# Mutating a minibinder against 4-carboxymuconolactone decarboxylase

The target is bacterial 4-carboxymuconolactone decarboxylase.

Target sequence: MSNDKSDNVFFDLGLQVRKEVLGAAYVDNTLNQSSDFDREFQRWITSTAWGAIWGRTELSLRDRSLITITQLASLGNLEELALHLRATKNTGLSKSDVKEALMQVGVYSGVPAANAAFRIAKKVFEEMED

Starting binder: DYEEEVEKLQNEVLSLLREIRREGPEYFEEFKAEYADLKESEAFKKDPKKAFRREIRKARRILRR

The two are predicted to dock like this:
């Protein structure tokens, strides 16, 4: 059916976009470390999140990165937030852009969430400067 | 090496598909379907570099109008 062919295209697109945003080395390692337990899920993420959504061009990768950072900070998903903070070197967000986004989180999602996100961002940005 | 060259051409086709979606979305579904069919074709099996180069030329013509 056409859905099988469409899924394969979204996987190929998704893999390209995922590597562009998160870095080829990180993605290759993640996929190489997958096992029977999570391989299908990793392929599904690549096709759906990365191929079907991140691969849409109505918003730039920069804009999607900014949205993603605010969502993760607001939800308190700090490990994934750290990953996407490292991704800013690829998506074109500056430290200033992130600062503004996290201040916005503070207004609409609460000071505790923003404080945690600022702590993670400081740590990640210091590690990237090393 | 040969596999690295094929991968580079594949990535160029995929980048152009994304550009077609942005610049000429009326062509996106057709070109997406063509890419999917290409990967299963005898032409691709025989010479994947030539197959991808052909798709690159097609995509660029679409984007020029």
């Amino acid at each position: 059916m056409s859905n099988d062919k469409s899924d394969n295209v979204f996987f190929d697109l998704g893999l390209q976009v995922r590597k562009e945003v998160l870095g080829a080395a990180y993605v290759d390692n993640t996929l190489n470390q997958s096992s029977d337990f999570d391989r299908e899920f990793q392929r599904w993420i690549t096709s759906t999140a990365w191929g079907a959504i991140w691969g849409r061009t109505e918003l730039s990768l920069r804009d999607r990165s900014l949205i993603t950072i605010t969502q993760l900070a607001s939800l308190g998903n700090l490990e994934e937030l750290a990953l996407h903070l490292r991704a800013t070197k690829n998506t074109g967000l500056s430290k200033s852009d992130v600062k503004e986004a996290l201040m916005q989180v503070g207004v609409y999602s609460g000071v505790p969430a923003a404080n945690a996100a600022f702590r993670i961002a400081k740590k990640v940005f210091e590690e990237m400067e090393d | 090496d040969y596999e690295e060259e094929v991968e580079k051409l594949q990535n160029e086709v995929l980048s152009l598909l994304r550009e077609i979606r942005r610049e000429g979305p009326e062509y996106f579904e057709e070109f997406k379907a063509e890419y999917a069919d290409l990967k299963e074709s005898e032409a691709f099996k025989k010479d994947p570099k030539k197959a991808f180069r052909r798709e690159i030329r097609k995509a660029r013509r679409i984007l020029r109008r």

Every structure and binding outcome described here is a computational prediction, and none has been measured.

## 1. Variant p.Arg18His

The mutation p.Arg18His, in the binder's first helix, is predicted to be severely damaging, so the starting sequence remains the working design. The arginine lies against target Leu13 and Val17, hydrogen-bonds to Gln16 and forms a salt bridge with Glu20. With histidine, the binder cannot be placed reliably. A short, mostly neutral ring probably lacks the reach to serve both the hydrophobic patch and its polar rim.

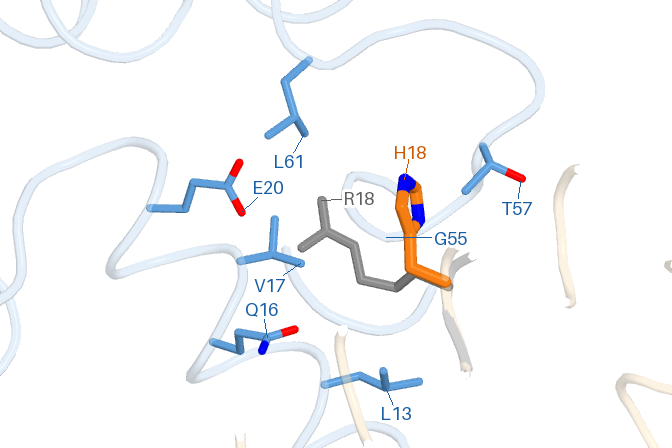
Binder p.Arg18His overlaid on the earlier pose, with the old side chain gray, the new one orange and target residues, including Leu13, Gln16, Val17 and Glu20, blue. Here and below, any dashes link polar atoms that lie close in one sampled model; some don't hold up in repeat predictions, and the text doesn't count them.

## 2. Variant p.Arg21Lys, p.Arg22Tyr

Further along helix 1, p.Arg21Lys with p.Arg22Tyr scores far below the working design and is dropped. Binder Arg21 sits near the similarly charged target Arg56, while binder Arg22 rests on target Thr57 and makes a backbone hydrogen bond with it. Lysine keeps the positive charge, and tyrosine replaces a flexible chain with a bulky ring. No dependable binding mode emerges, and neither mutation can be blamed alone.

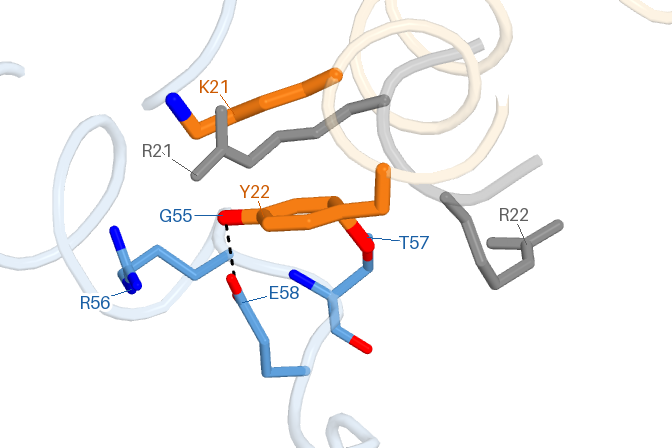
Binder p.Arg21Lys and p.Arg22Tyr beside target Gly55, Arg56, Thr57 and Glu58.

## 3. Variant p.Asp1Ser, p.Ser15Thr

With p.Asp1Ser at its N terminus and p.Ser15Thr in helix 1, the binder is predicted to bind more tightly, and both mutations are kept. Position 1 has no stable contact either way, and threonine preserves serine's hydrogen bond to target Gln16. Binder Leu14 and Leu17 actually lose their packing against target Leu13, so the contacts do not explain the gain.

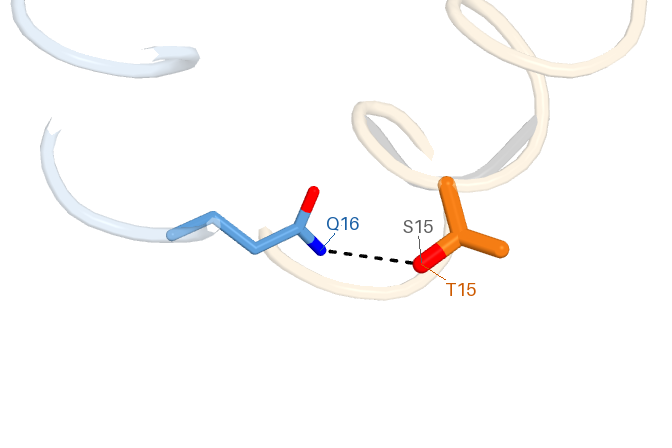
Binder p.Ser15Thr next to target Gln16.

## 4. Variant p.Arg18Met

The single mutation p.Arg18Met is expected to reduce affinity and is not adopted. Methionine packs against target Gln16 and Val17 but cannot reproduce arginine's polar bonds. Binder Arg21 gains hydrogen bonds to the target backbone from Trp54 to Arg56, while binder Gln10 loses its bond to target Asp12, and binder Asn11 and Thr15 lose theirs to target Gln16. Hydrophobic length alone seems insufficient here.

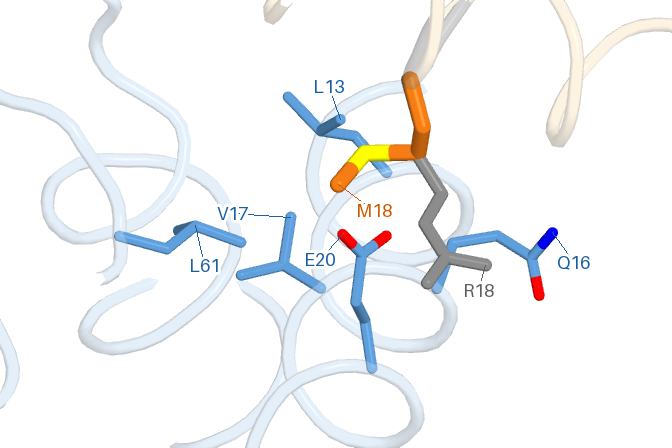
Binder p.Arg18Met, with the old binder overlaid on the new pose, near target Leu13, Gln16, Val17 and Glu20.

## 5. Variant p.Glu5Leu, p.Val6Ala, p.Lys32Ala

When p.Glu5Leu and p.Val6Ala in helix 1 join p.Lys32Ala in helix 2, the modelled interface improves, and all three enter the working design. Only position 32 touches the target, where alanine meets Val9 as lysine did. Binder Leu14 regains target Leu13, and binder Arg18 reaches target Thr57 and hydrogen-bonds to the Gly55 backbone, although binder Gln10, Arg21 and Tyr35 give up contacts. A smaller residue 32 may let the helices settle differently, but its effect is not isolated.

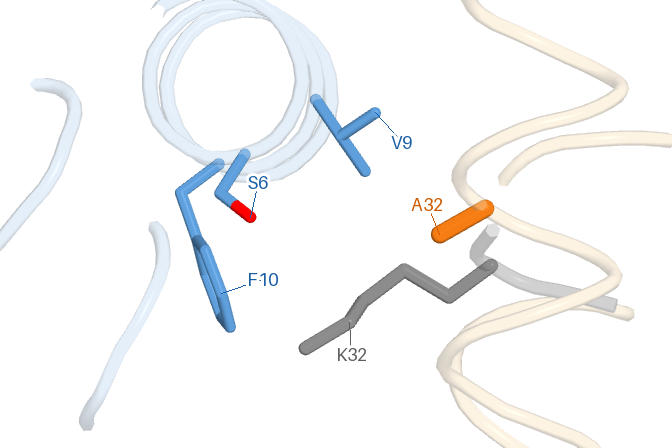
Binder p.Lys32Ala with target Ser6, Val9 and Phe10.

## 6. Variant p.Thr15Asn, p.Arg64Ala

Pairing p.Thr15Asn with p.Arg64Ala in helix 4 gives weaker predicted binding, and the working design stands. Asparagine still hydrogen-bonds to target Gln16, and binder position 64 has no lasting contact before or after. The contacts offer no explanation, though asparagine's generally poor fit in helices could contribute.

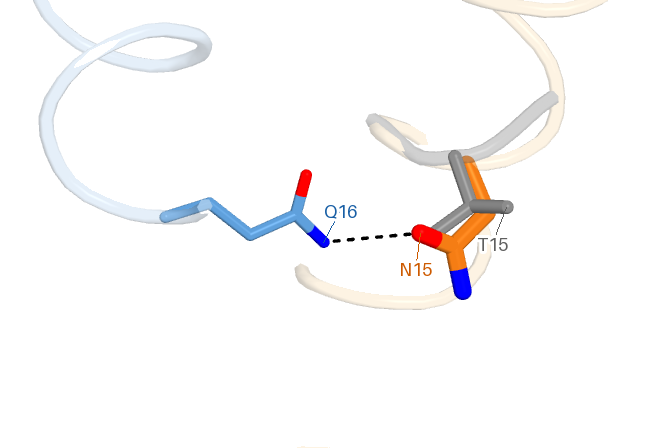
Binder p.Thr15Asn beside target Gln16.

## 7. Variant p.Leu14Val, p.Glu19His

The helix 1 mutations p.Leu14Val and p.Glu19His together score below the working design and are discarded. Valine keeps leucine's target partners, Asp12, Leu13 and Gln16, but histidine loses glutamate's packing against target Thr57. That threonine also loses its contact with binder Arg18 and its hydrogen bond from binder Arg22. A looser hold on this target loop is a plausible cause, whichever mutation brings it about.

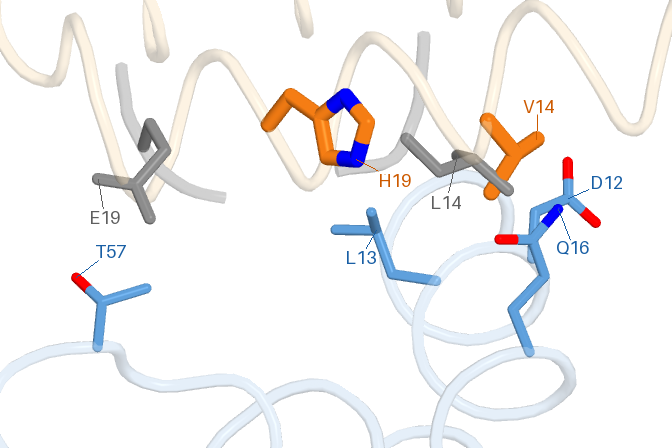
Binder p.Leu14Val and p.Glu19His with target Asp12, Leu13, Gln16 and Thr57.

## 8. Variant p.Phe28Leu

In helix 2, p.Phe28Leu is expected to reduce affinity sharply, so phenylalanine stays. Its ring lies against target Phe10, and with leucine there is no trustworthy model of the complex. Because leucine is also hydrophobic, the result suggests that this spot needs the size or flat face of an aromatic ring.

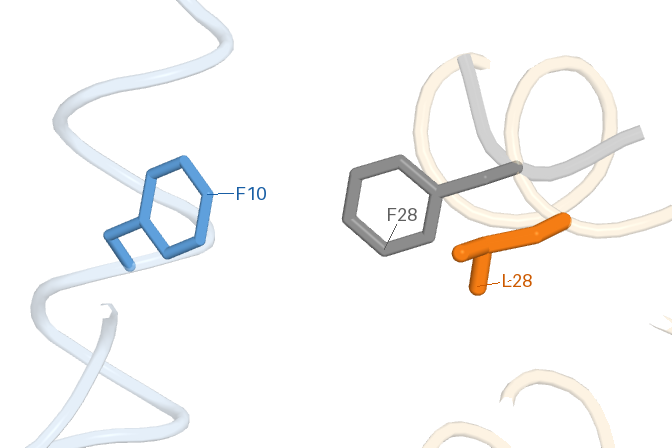
Binder p.Phe28Leu next to target Phe10.

## 9. Variant p.Arg22Glu, p.Ala36Leu

With p.Arg22Glu in helix 1 and p.Ala36Leu in helix 2, the modelled interface deteriorates, and neither is retained. Glutamate keeps the hydrogen bond to target Thr57 and the packing on Thr57 and Glu58, but puts a negative charge beside Glu58. Leucine extends alanine's contact with target Lys5 to Asn8 and Val9, and binder Tyr35 also picks up target Val9. Charge repulsion may outweigh the added packing, though the two mutations are not tested separately.

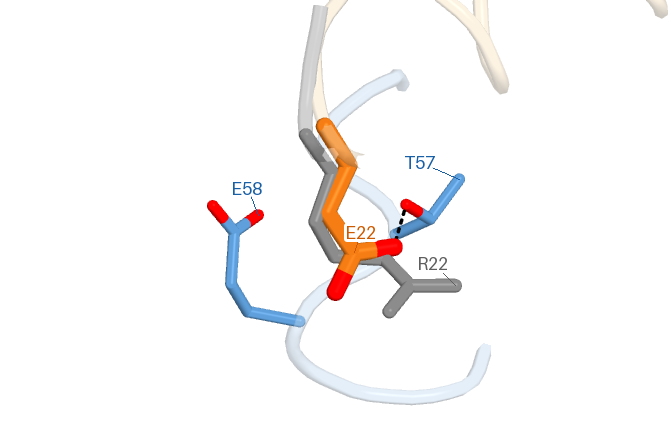
Binder p.Arg22Glu beside target Thr57 and Glu58.

## 10. Variant p.Arg18Asn, p.Arg22Tyr, p.Tyr35Gln

The combination of p.Arg18Asn, p.Arg22Tyr and p.Tyr35Gln is predicted to be highly damaging and is set aside. In the working design, Arg18 spans target Leu13, Val17, Gly55 and Thr57. Binder Arg22 holds target Thr57 and Glu58, and binder Tyr35, in helix 2, packs against and hydrogen-bonds to target Asp12. The variant finds no convincing placement, perhaps because anchors on both helices change at once.

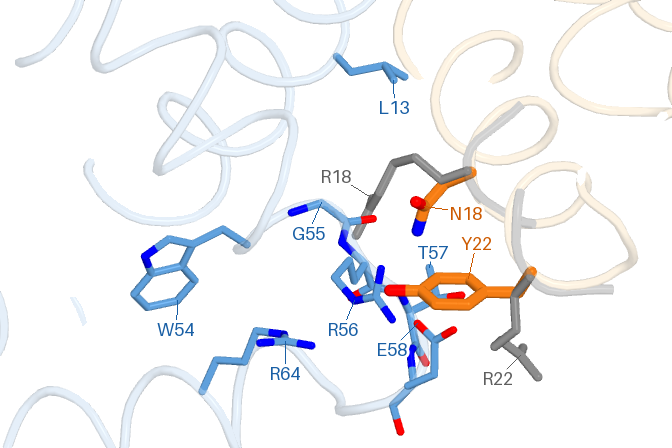
Binder p.Arg18Asn and p.Arg22Tyr overlaid on the earlier pose, near target Leu13, Gly55, Thr57 and Glu58.

## 11. Variant p.Gly24Ala, p.Ala59Gly

Together, p.Gly24Ala in the loop after helix 1 and p.Ala59Gly in helix 4 are predicted to be advantageous, and both carry forward. Neither position engages the target steadily, before or after. The new contact is between binder Ala32 and target Met1, so any benefit is presumably indirect, through the binder's shape or seating.

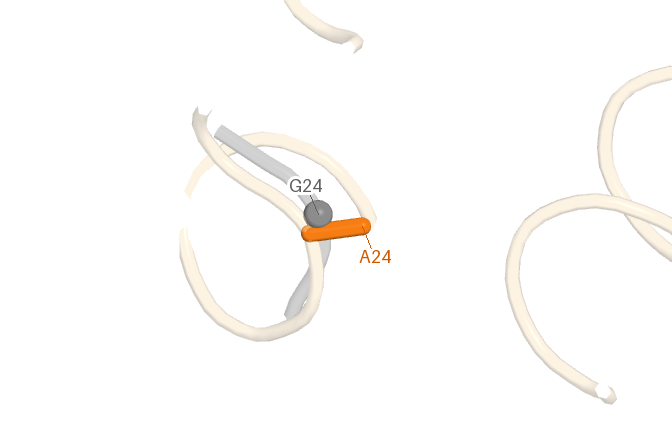
Binder p.Gly24Ala, with no target residue close enough to draw.

## 12. Variant p.Thr15Asn, p.Arg22Ser

A variant carrying p.Thr15Asn and p.Arg22Ser is predicted to bind more weakly and goes no further. Asparagine again keeps the bond to target Gln16. Serine hydrogen-bonds to target Thr57 and Glu58 but lacks arginine's packing against them, and binder Arg18 no longer packs against target Gly55. Lost packing may matter, but p.Thr15Asn also appears in variant 6 and could share the cost.

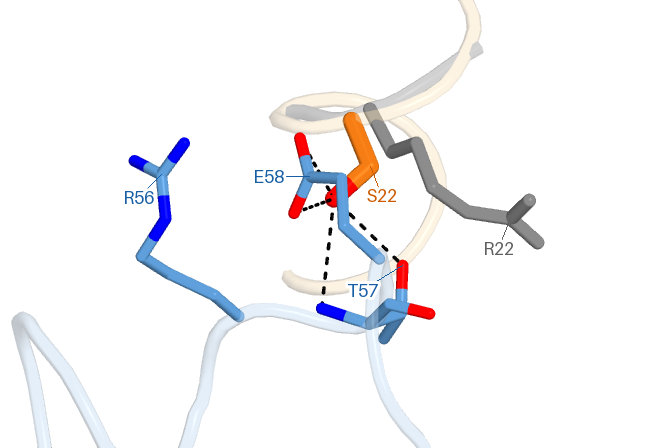
Binder p.Arg22Ser with target Arg56, Thr57 and Glu58.

## 13. Variant p.Leu14Ile

On its own, p.Leu14Ile scores far below the working design, which keeps leucine. Isoleucine still meets target Asp12 and Gln16 but loses Leu13, as does binder Leu17. Binder Arg18 moves its hydrogen bond from target Gly55 to Gln16, leaving that glycine to binder Arg21. Branching next to the backbone probably fits this surface less well. That would also agree with the valine in variant 7, although valine keeps all of leucine's partners.

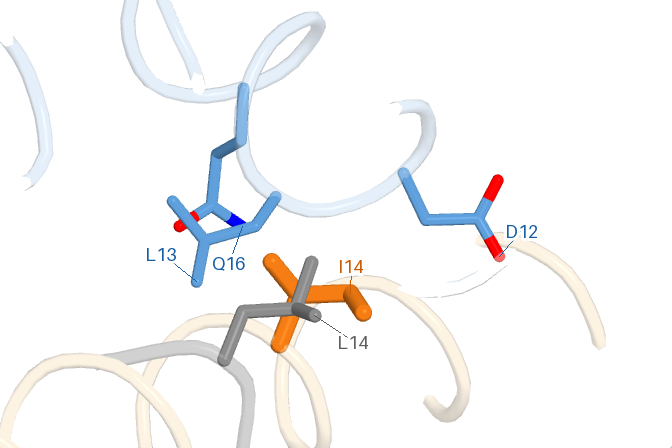
Binder p.Leu14Ile among target Asp12, Leu13 and Gln16.

## 14. Variant p.Arg18Met

In the current working design, p.Arg18Met is expected to reduce affinity greatly, and arginine remains. Methionine lies against target Phe10, Leu13, Gly55 and Arg56, giving up Val17, Thr57 and the hydrogen bond to the Gly55 backbone. Nearby, binder Asn11 trades its hydrogen bond to target Gln16 for packing, and binder Leu14 and Leu17 lose target Gln16 and Leu13, respectively. As in variant 4, arginine's polar tip appears to help position helix 1.

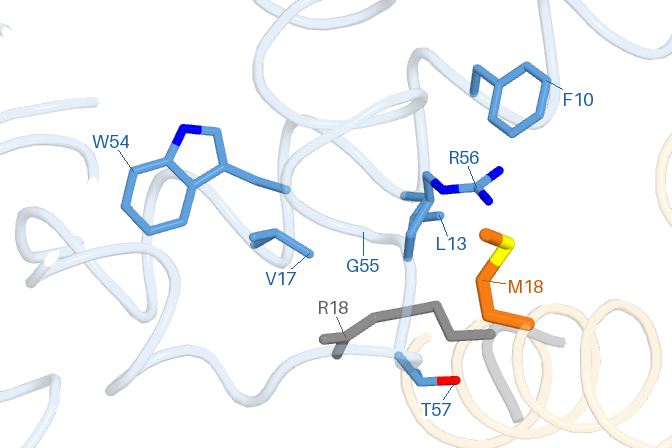
Binder p.Arg18Met near target Phe10, Leu13, Val17, Gly55, Arg56 and Thr57.

## 15. Variant p.Ala33Ser

The helix 2 mutation p.Ala33Ser is expected to enhance affinity and joins the working design. Serine retains alanine's contact with target Met1 and adds a hydrogen bond to Lys5. Binder Glu29 also settles against target Met1 and bonds to its backbone. A hydroxyl seems well suited here, offering the lysine a partner with little added bulk.

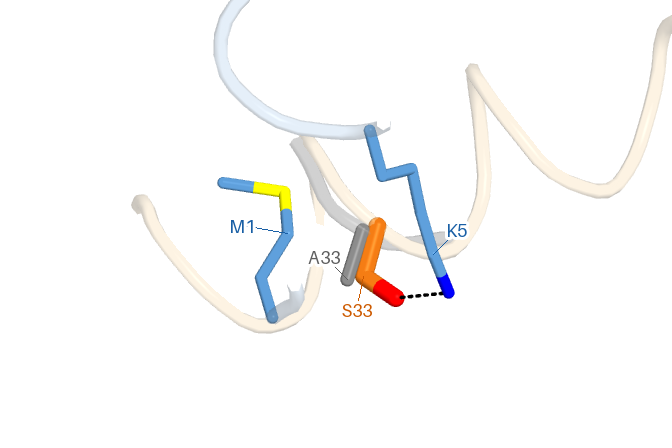
Binder p.Ala33Ser with target Met1 and Lys5.

## 16. Variant p.Glu29Asp, p.Leu38Ser, p.Arg64Ala

The set of p.Glu29Asp and p.Leu38Ser in helix 2 with p.Arg64Ala is predicted to be tolerated, scoring about level with the working design without replacing it. The shorter aspartate only grazes target Met1 and loses glutamate's hydrogen bond, while binder positions 38 and 64 remain without stable contacts. That bond therefore looks dispensable, at least in this combination.

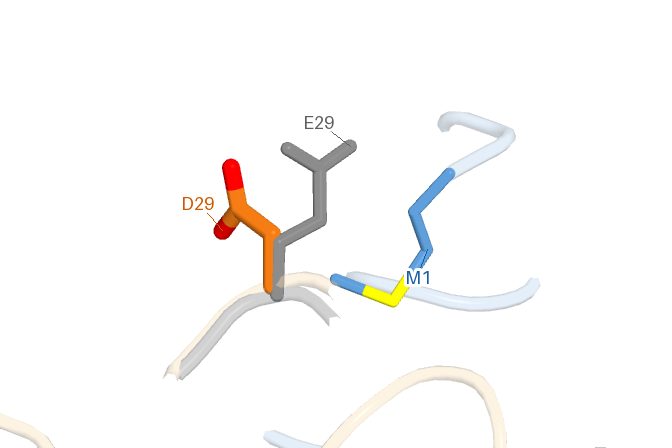
Binder p.Glu29Asp beside target Met1.

## 17. Variant p.Glu29Tyr

With p.Glu29Tyr, the modelled interface deteriorates markedly, so glutamate is kept. Tyrosine does not hold target Met1, and changes extend to helix 1: binder Arg18 exchanges its bond to target Gly55 and packing on Thr57 for a bond to Gln16, and binder Arg21 leaves target Phe10. Given variant 16, this wider rearrangement is a likelier cause than the missing hydrogen bond at position 29.

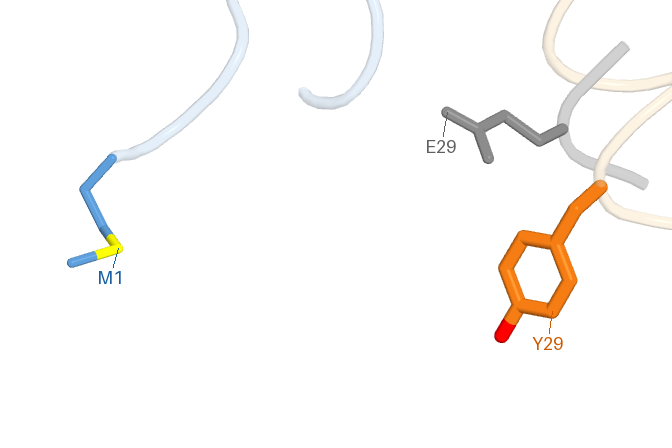
Binder p.Glu29Tyr near target Met1.

## 18. Variant p.Glu29Asp, p.Asp37Glu

Carrying p.Glu29Asp and p.Asp37Glu in helix 2, the binder is predicted to bind much more weakly, and both are dropped. Asp29 has no persistent contact, while Glu37 keeps the salt bridge to target Lys5 and adds packing. However, binder Ala32 and Ser33 lose target Met1, and the serine loses its bond to target Lys5. Since variant 16 tolerates p.Glu29Asp, the longer acid at 37, or the pairing, may displace this end of the target.

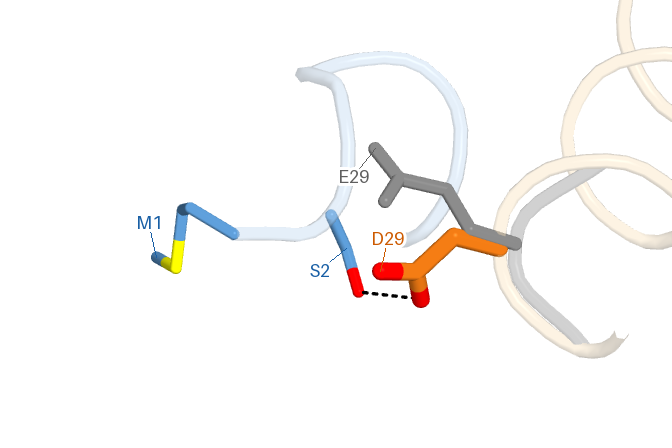
Binder p.Glu29Asp with target Met1 and Ser2.

## 19. Variant p.Glu30Ala, p.Arg64Ala

Combining p.Glu30Ala in helix 2 with p.Arg64Ala is predicted to be strongly damaging, leaving the working design unchanged. Neither site has a steady target partner before or after, so direct contacts cannot explain it. Binder Arg18 and Arg21 shift as in variant 17, and new contacts from binder Gln10 and Arg21, to target Asp12 and Arg56 respectively, apparently do not compensate.

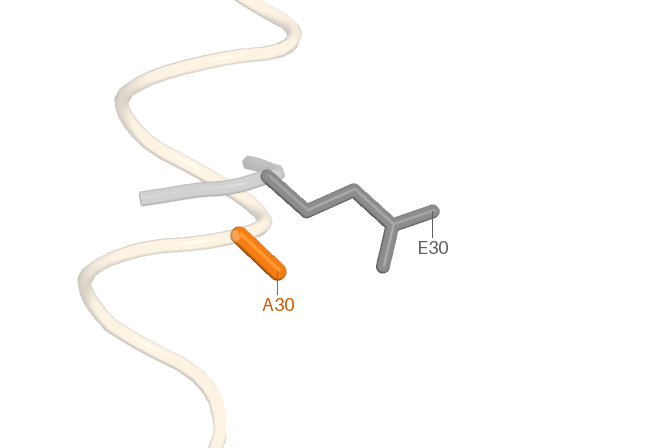
Binder p.Glu30Ala, with no target residue near enough to show.

## The final design and what the target favors

Variant 15 is the overall best and scores far above the start, with a confidently predicted interface. It carries p.Asp1Ser, p.Glu5Leu, p.Val6Ala, p.Ser15Thr, p.Gly24Ala, p.Lys32Ala, p.Ala33Ser and p.Ala59Gly.

Final binder: SYEELAEKLQNEVLTLLREIRREAPEYFEEFASEYADLKESEAFKKDPKKAFRREIRKGRRILRR

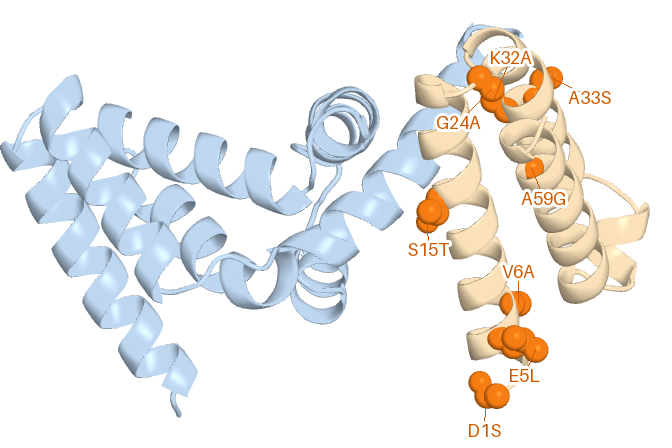
The final complex, with the target pale blue, the binder pale orange and side chains that differ from the start as orange spheres.

On binder helix 1, the predictions favor leucine at 14 against target Asp12, Leu13 and Gln16, and arginine at 18, long enough to cross target Leu13 and Val17 and bond to the Gly55 backbone. Support for threonine at 15, bonding to target Gln16, and arginine at 22, on target Thr57 and Glu58, comes only from combined mutations. Binder Arg21, also never changed alone, ends up against target Phe10 and bonded to the Gly51 and Ala52 backbone.

On helix 2, they favor an aromatic ring at 28 against target Phe10 and a small hydroxyl at 33 for target Lys5. The best model also sets binder Glu29 against target Met1, with alanines at 32 and 36 close to the target's N-terminal stretch. Binder Asp37 pairs with target Lys5, and binder Tyr35 and Lys39 with target Asp12.

The predictions argue against shorter or uncharged residues at binder position 18, beta-branching at 14, leucine at 28 and tyrosine at 29, and more tentatively against asparagine at 15, an acid at 22 or a longer acid at 37. Even positions away from the interface deserve care, since mutations there move predicted binding in both directions.